Substitutions at an antibody interface with ZapA

The target is the cell division protein ZapA from Bacillota.

ZapA sequence, possibly one domain of the protein: MNEDQKNKLTVMIFGQQYKIVGNASSNYMRMIAGHVDDKMRQIAESNPRLDTTKIAVLTAVNIADEYFRLKEEYDELVKLLEE

Starting antibody Fv, heavy chain (HC) and light chain (LC), each numbered sequentially from its first residue: VH: QVQLVESGGGLVKPGGSLRLSCAASGFTIRFFWMSWVRQAPGKGLEWVGRIRGRFYRYTTDYAAPVKGRFTFSRDDSKNTLYLQMSSLKTEDTALYYCTTNTYTYDSDDDINDYWGQGTLVTVSS VL: DIQMTQSPSSLSASVGDRVTITCRASQSVRNYLNWYQQKPGKAPKFLIYAASNLAGGVPSRFRGSGSGTDFTLTISSLQPEDFATYYCQQIMYTRWTFGQGTKVEIK

Predicted complex (target, then binder):
Amino acid sequence: MNEDQKNKLTVMIFGQQYKIVGNASSNYMRMIAGHVDDKMRQIAESNPRLDTTKIAVLTAVNIADEYFRLKEEYDELVKLLEE
Amino acid sequence: QVQLVESGGGLVKPGGSLRLSCAASGFTIRFFWMSWVRQAPGKGLEWVGRIRGRFYRYTTDYAAPVKGRFTFSRDDSKNTLYLQMSSLKTEDTALYYCTTNTYTYDSDDDINDYWGQGTLVTVSS
Amino acid sequence: DIQMTQSPSSLSASVGDRVTITCRASQSVRNYLNWYQQKPGKAPKFLIYAASNLAGGVPSRFRGSGSGTDFTLTISSLQPEDFATYYCQQIMYTRWTFGQGTKVEIK
Repeated sequence: MNEDQKNKLTVMIFGQQYKIVGNASSNYMRMIAGHVDDKMRQIAESNPRLDTTKIAVLTAVNIADEYFRLKEEYDELVKLLEE
Repeated sequence: QVQLVESGGGLVKPGGSLRLSCAASGFTIRFFWMSWVRQAPGKGLEWVGRIRGRFYRYTTDYAAPVKGRFTFSRDDSKNTLYLQMSSLKTEDTALYYCTTNTYTYDSDDDINDYWGQGTLVTVSS
Repeated sequence: DIQMTQSPSSLSASVGDRVTITCRASQSVRNYLNWYQQKPGKAPKFLIYAASNLAGGVPSRFRGSGSGTDFTLTISSLQPEDFATYYCQQIMYTRWTFGQGTKVEIK
């Protein structure tokens, strides 16, 4: 929506349309949508019997895992720089 | 104005090597997934592979016939893709296109993918 | 790799005809199916994405339908500029594949 000067666009993720709104550029938002779409397709390819809901949940778990692994690496780097 | 220009094609003997370039203008390729697609004379389209953008750490995928012989790279500071071909075979003879062929579509922007005009590679004795 | 088989391989038609081209995948590609148009000496042109959505600037006489393994491209009233070769492409799996093409010629 336009009420907060935010970007709005329609993207396709795992075969479905979604409207997303954010402060980031349209190209960045398309890239995030593409990342989620790519992860869902990878999981679907490896798990052909999972339904869309389970694929979406596994995708969220994978992204959360990547986040916490990166956060752990960041925290260790900061700790080393303080030493 | 968006433009993709392939170069570096030519005649090469079997077993030889060749490096193709794809120079982009009118847009920045940094975040785009880029693909190579080839077309043998008088034949259909064949996907060769992809190289992902900066946030994907430039990971690549290759079609089975070229895996191990072709290597993609990109130089985002020069807005250019590269295709290094080695151990070339006669069946690699084709017009080679670079393209932005993407996973995600935005129906509100009327976005089309972009293609170059291709560069011809001929592998012949 | 997923095989994409188009039918027919070629067809002859007159201006104004309704043209139907089919594309069959060897296993489900859901709706991750694109269509391309290619004229001689030119790069392919993006026509349809996600099985049924028109790319920008594509005339409404083009229609895509289907899901899973069976897909159809329909041209409701063939125009002189529509004589070309048409390719389907799946992008569901890591290694993308094109159909062999369907050439649409003047009768």

Every structure and every binding effect described here is predicted in silico, and none has been measured.

Trial 1. The first parent is the starting antibody, and the substitution is LC I91F, in CDR-L3. I91 uses its backbone, not its side chain, to hydrogen-bond ZapA R41. LC I91F is expected to leave binding about as it is, so the parent stays. F91 keeps the same backbone hydrogen bond. That probably explains the tolerance, since a larger hydrophobic side chain leaves this contact intact.

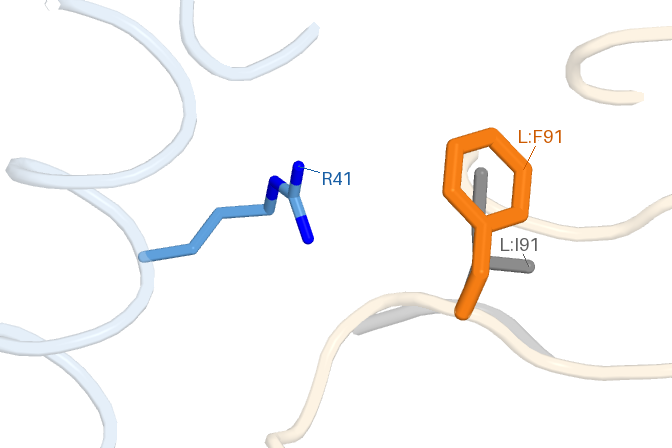
LC I91F beside ZapA R41, with the old side chain in gray, the new one in orange and the target's residues in blue. In every panel, a dashed line is a polar contact in that particular model; the description keeps to bonds found in a majority of the models.

Trial 2. The next substitution is LC Y32P, in CDR-L1. In the parent, Y32 packs against ZapA F14, D37 and R41, and its side chain hydrogen-bonds D37 and the backbone of F14 and G15. Predicted call: Y32P reduces binding, by a wide margin. The parent stays. The model settles on no reliable placement for the mutant, so its contacts cannot be read. Proline is smaller and has no aromatic ring or hydroxyl, so it probably cannot replace what tyrosine does here.

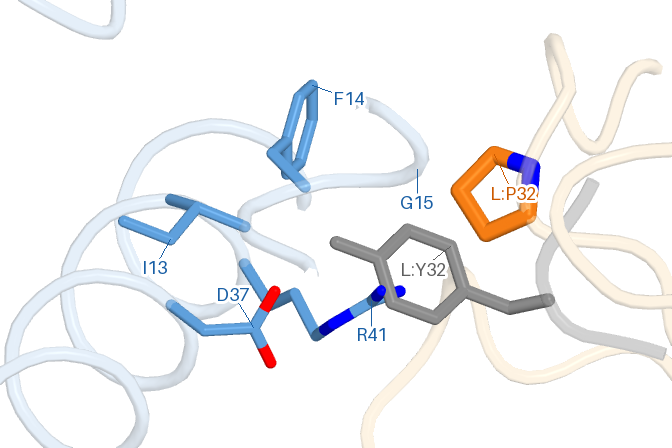
LC Y32P, with ZapA I13, F14, G15, D37 and R41.

Trial 3. HC Y56F, in CDR-H2, removes one hydroxyl. Y56 packs on ZapA H35, and its side chain hydrogen-bonds the backbone of M31 and H35. Bearing the Y56F substitution, the binder is predicted to bind with roughly unchanged strength, and the parent stays. F56 loses those hydrogen bonds but packs on G34 and H35. The ring's retained packing may compensate for the lost polar contacts.

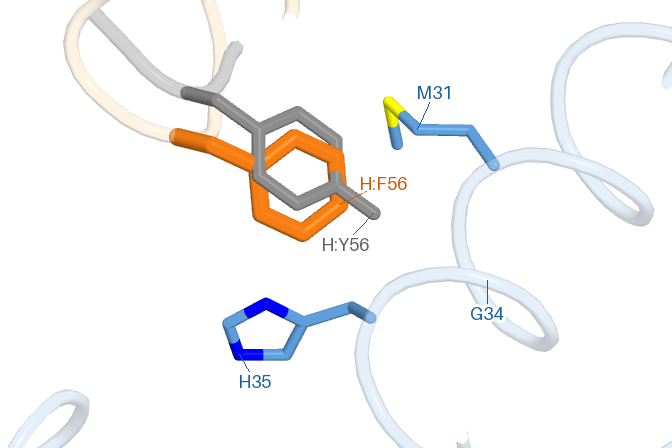
HC Y56F, with ZapA M31, G34 and H35.

Trial 4. Back at LC position 32, the substitution is Y32W, made in the same parent. The tyrosine being replaced has the packing and hydrogen bonds described in trial 2. Y32W is expected to weaken binding severely, so the parent stays. Again the model offers no trustworthy placement. Tryptophan is aromatic but bulkier than tyrosine, so a likely reason is that it is too large for this spot.

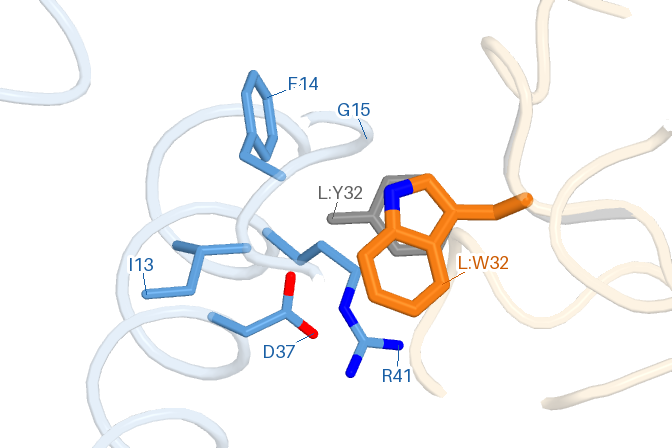
LC Y32W laid onto the parent's pose, with ZapA I13, F14, G15, D37 and R41.

Trial 5. LC Y32M puts a flexible, nonpolar side chain in place of the same tyrosine, which contacts ZapA F14, G15, D37 and R41. Predicted call: Y32M does almost nothing to binding. The parent stays. M32 packs on F14 and G15, without the tyrosine's hydrogen bonds. The whole pose shifts: HC Y105 gains packing on ZapA V11 and R30, while HC D106 and D109 lose their salt bridges with ZapA R30. Methionine's hydrophobic contact with F14 may help it stand in for tyrosine, though the shift blurs the comparison.

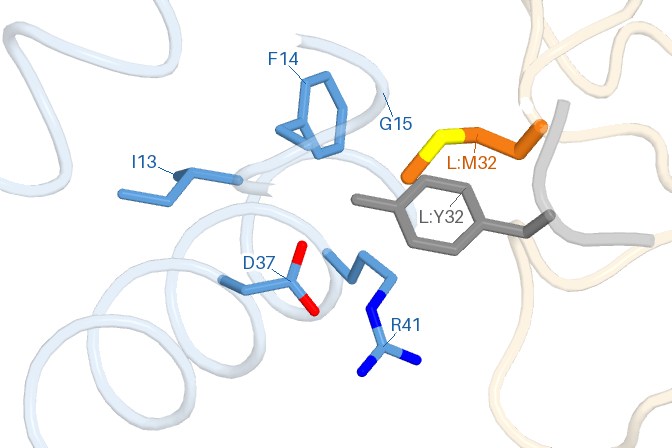
LC Y32M, with ZapA I13, F14, G15, D37 and R41.

Trial 6. LC Y32F keeps the ring of the parent's tyrosine and removes only the hydroxyl, the group that lets this side chain hydrogen-bond D37 and the backbone of F14 and G15. Bearing the Y32F substitution, the binder is predicted to bind the target less strongly, and the parent stays. F32 still packs on F14 and R41, but the pose moves and HC D106 loses its salt bridge with ZapA R30. Losing the hydroxyl may contribute, yet it cannot be the whole story, because Y32M lacks one too and holds level.

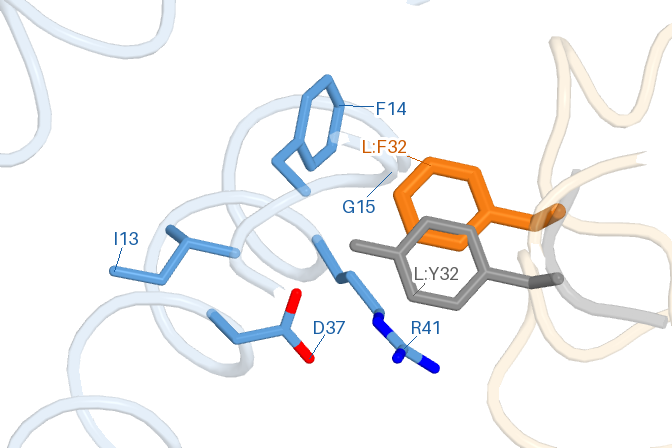
LC Y32F, with ZapA I13, F14, G15, D37 and R41.

Trial 7. LC R30I, also in CDR-L1, swaps a charged side chain for a hydrophobic one. R30 of the light chain packs on ZapA F14. R30I is expected to improve binding, and this mutant becomes the new parent. I30 packs on the same F14. An uncharged, greasy side chain probably suits this aromatic neighbor better than a charged one does.

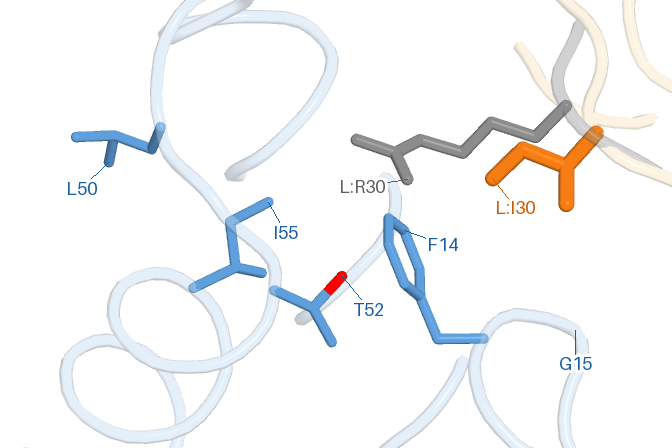
LC R30I, with ZapA F14, G15, L50, T52 and I55.

Trial 8. HC F31D, in CDR-H1, is added to the parent carrying LC R30I. F31 has no steady contact with the target. Predicted call: F31D enhances binding, and the double mutant becomes the parent. D31 makes no steady contact either, so nothing at the position itself explains the gain. Elsewhere, HC R52 forms a salt bridge with ZapA D38, which may be part of the reason.

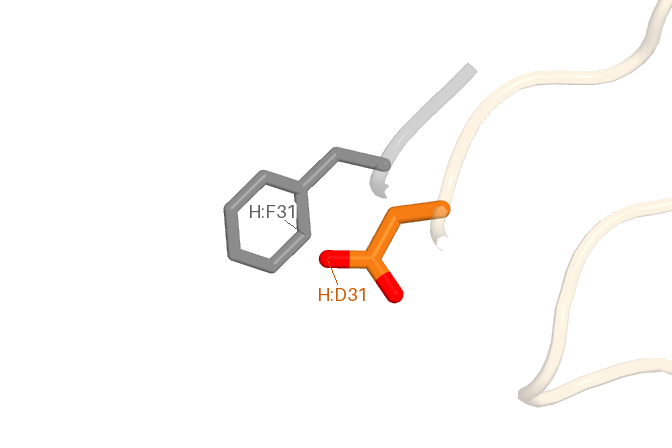
HC F31D, with no ZapA residue close enough to be drawn.

Trial 9. LC I30R restores the original arginine while keeping HC F31D. In the parent, I30 packs on ZapA F14. Bearing the I30R substitution, the binder is predicted to bind the target less strongly, so the parent keeps I30. R30 still packs on F14, while LC Y32 loses packing on M12 and G15 and gains it on D37. Together with trial 7, this supports the inference that a hydrophobic side chain fits better here than a charged one.

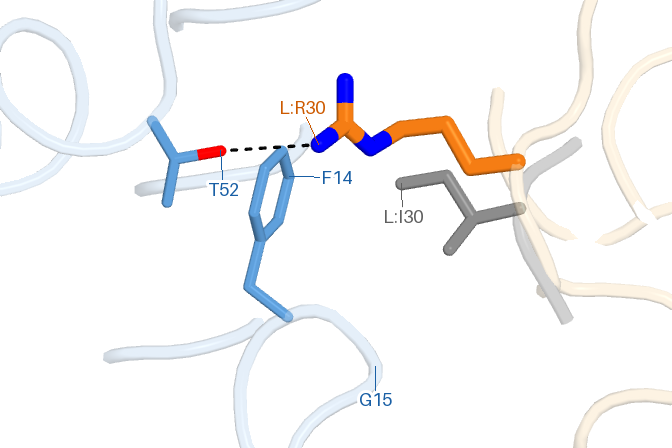
LC I30R, with ZapA F14, G15 and T52.

Trial 10. HC S107G, in CDR-H3, removes a small polar side chain. S107 lies near ZapA T10 without a firm contact. S107G is expected to leave binding about as it is, and the parent stays. G107 forms a backbone-to-backbone hydrogen bond with T10, while HC D106 loses its packing on L9. The serine side chain is probably not needed, as the new contact uses only backbone.

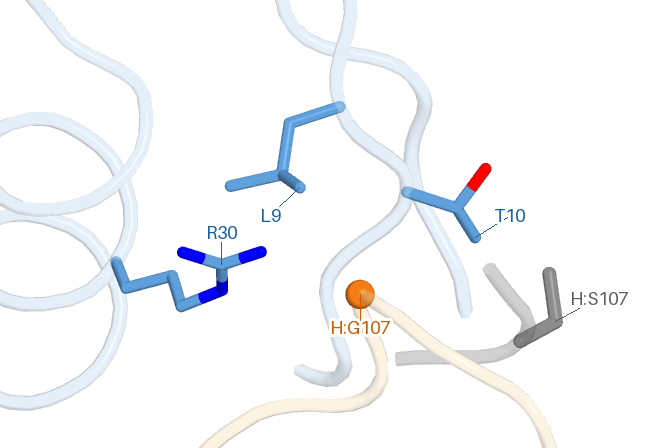
HC S107G, with the parent laid onto the mutant's pose, and ZapA L9, T10 and R30.

Trial 11. HC F55L, in CDR-H2, exchanges an aromatic side chain for a smaller hydrophobic one. F55 packs on ZapA M31. Predicted call: F55L makes little difference to binding, and the parent stays. L55 packs on M31 as well. Both side chains are hydrophobic, which probably explains why either is accepted beside methionine.

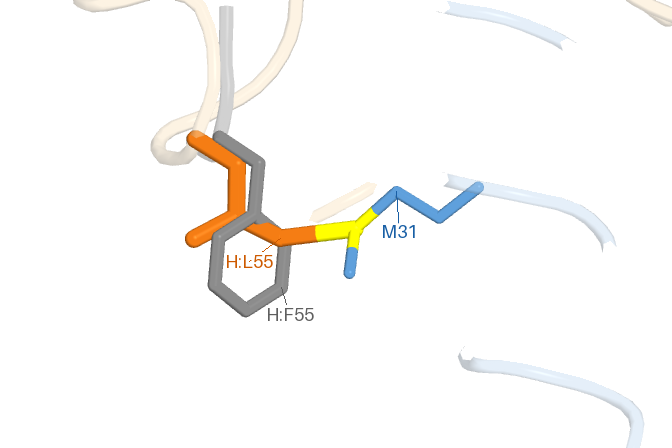
HC F55L, with ZapA M31.

Trial 12. HC T104I, in CDR-H3, makes the side chain larger and more hydrophobic. T104 makes only a marginal approach to ZapA R30. Bearing the T104I substitution, the binder is predicted to bind with about the same strength, and the parent stays. I104 packs on R30 and A33, and HC Y103 gains packing on G34. The contacts do not show why this extra packing brings no predicted benefit.

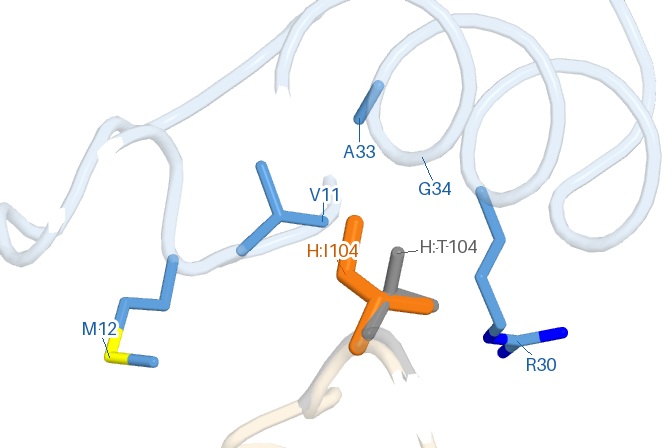
HC T104I, with ZapA V11, M12, R30, A33 and G34.

Trial 13. Three substitutions arrive together: HC Y56S/D106S and LC T94S. Y56 packs on ZapA G34 and H35, and its side chain hydrogen-bonds the backbone of M31 and H35. D106 packs on L9 and R30 and forms a salt bridge with R30. T94 hydrogen-bonds E45 through both backbone and side chain. The triple substitution is expected to improve binding, and it is carried forward into the new parent. S56 and S106 keep only loose proximity to the target, S94 retains both hydrogen bonds, and HC F55 adds packing on Y28 and I32. That wider hydrophobic contact may help, but no trial separates the three changes.

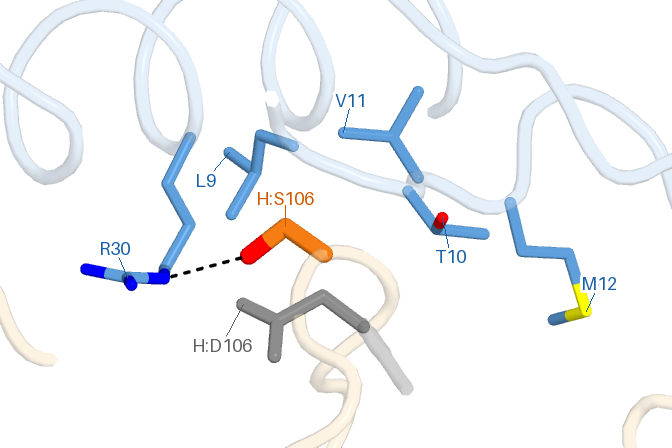
HC D106S, with ZapA L9, T10, V11, M12 and R30.

Trial 14. The next mutant combines HC Y105E with LC Y32N/Y93R. Y105 packs on ZapA M12 and shares a backbone-to-backbone hydrogen bond with it. Y32 packs on M12, F14, G15, D37 and R41 and keeps its side-chain hydrogen bonds, and Y93 packs on E45. Predicted call: the combination reduces binding drastically, so the parent stays. None of the three new residues has a dependable modelled position. Replacing Y105 with a charged side chain beside hydrophobic M12 is one plausible problem, but the shares of the three cannot be told apart.

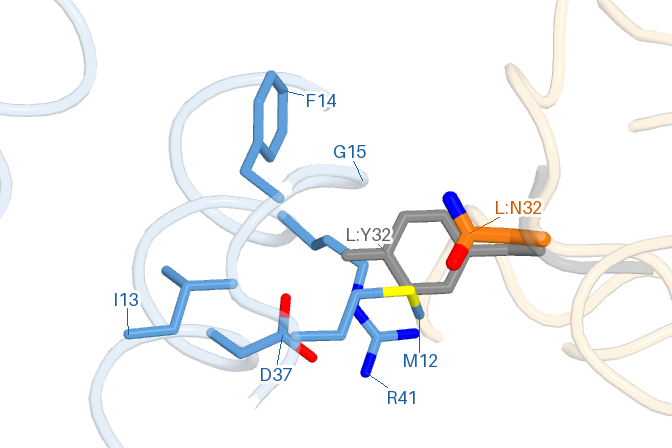
LC Y32N laid onto the parent's pose, with ZapA M12, I13, F14, G15, D37 and R41.

Trial 15. The last mutant carries HC F55L/D109E and LC N31V. F55 now packs on ZapA Y28, M31, I32 and H35, D109 has no steady contact, and N31 sits loosely near M12 and G15. Bearing these substitutions, the binder is predicted to bind with much the same strength, and the parent stays. L55 packs on M31 alone, E109 forms a salt bridge with R30, and V31 packs on M12. Gains and losses may offset each other, though the combination cannot prove it.

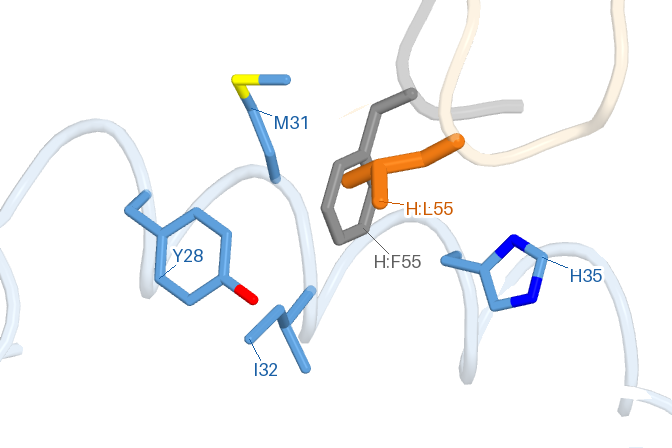
HC F55L, with ZapA Y28, M31, I32 and H35.

The best design overall is therefore the mutant from trial 13, carrying HC F31D/Y56S/D106S and LC R30I/T94S. It is predicted to bind far better than the starting antibody.

Final antibody Fv, heavy and light chains: VH: QVQLVESGGGLVKPGGSLRLSCAASGFTIRDFWMSWVRQAPGKGLEWVGRIRGRFSRYTTDYAAPVKGRFTFSRDDSKNTLYLQMSSLKTEDTALYYCTTNTYTYSSDDDINDYWGQGTLVTVSS VL: DIQMTQSPSSLSASVGDRVTITCRASQSVINYLNWYQQKPGKAPKFLIYAASNLAGGVPSRFRGSGSGTDFTLTISSLQPEDFATYYCQQIMYSRWTFGQGTKVEIK

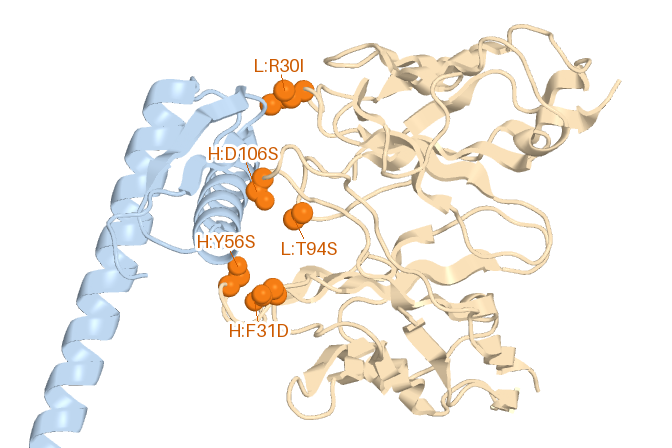
The whole final complex, with ZapA in pale blue, the antibody in pale orange and the side chains that differ from the start as orange spheres.

What does this target want from a binder? The predictions favor a light chain that grips ZapA F14. At LC position 32, tyrosine is the safest choice: it combines packing with hydrogen bonds, methionine holds level, phenylalanine is weaker, and proline and tryptophan are to be avoided. Asparagine there is suspect, but was tried only in company. At LC position 30, the predictions favor hydrophobic isoleucine over charged arginine, in both directions of the swap.

On the heavy chain, position 55 needs a hydrophobic side chain against M31, and phenylalanine or leucine will do. Y105 is best left alone beside M12, although the case against glutamate comes only from a combination. Aspartate at position 31 is favored over phenylalanine for reasons the contacts only partly show. Serines at HC 56 and 106 and LC 94 are favored as a set, not individually. LC position 91 works through its backbone and accepts isoleucine or phenylalanine.

Finally, a new contact is not a guaranteed gain: HC T104I adds packing without any predicted improvement.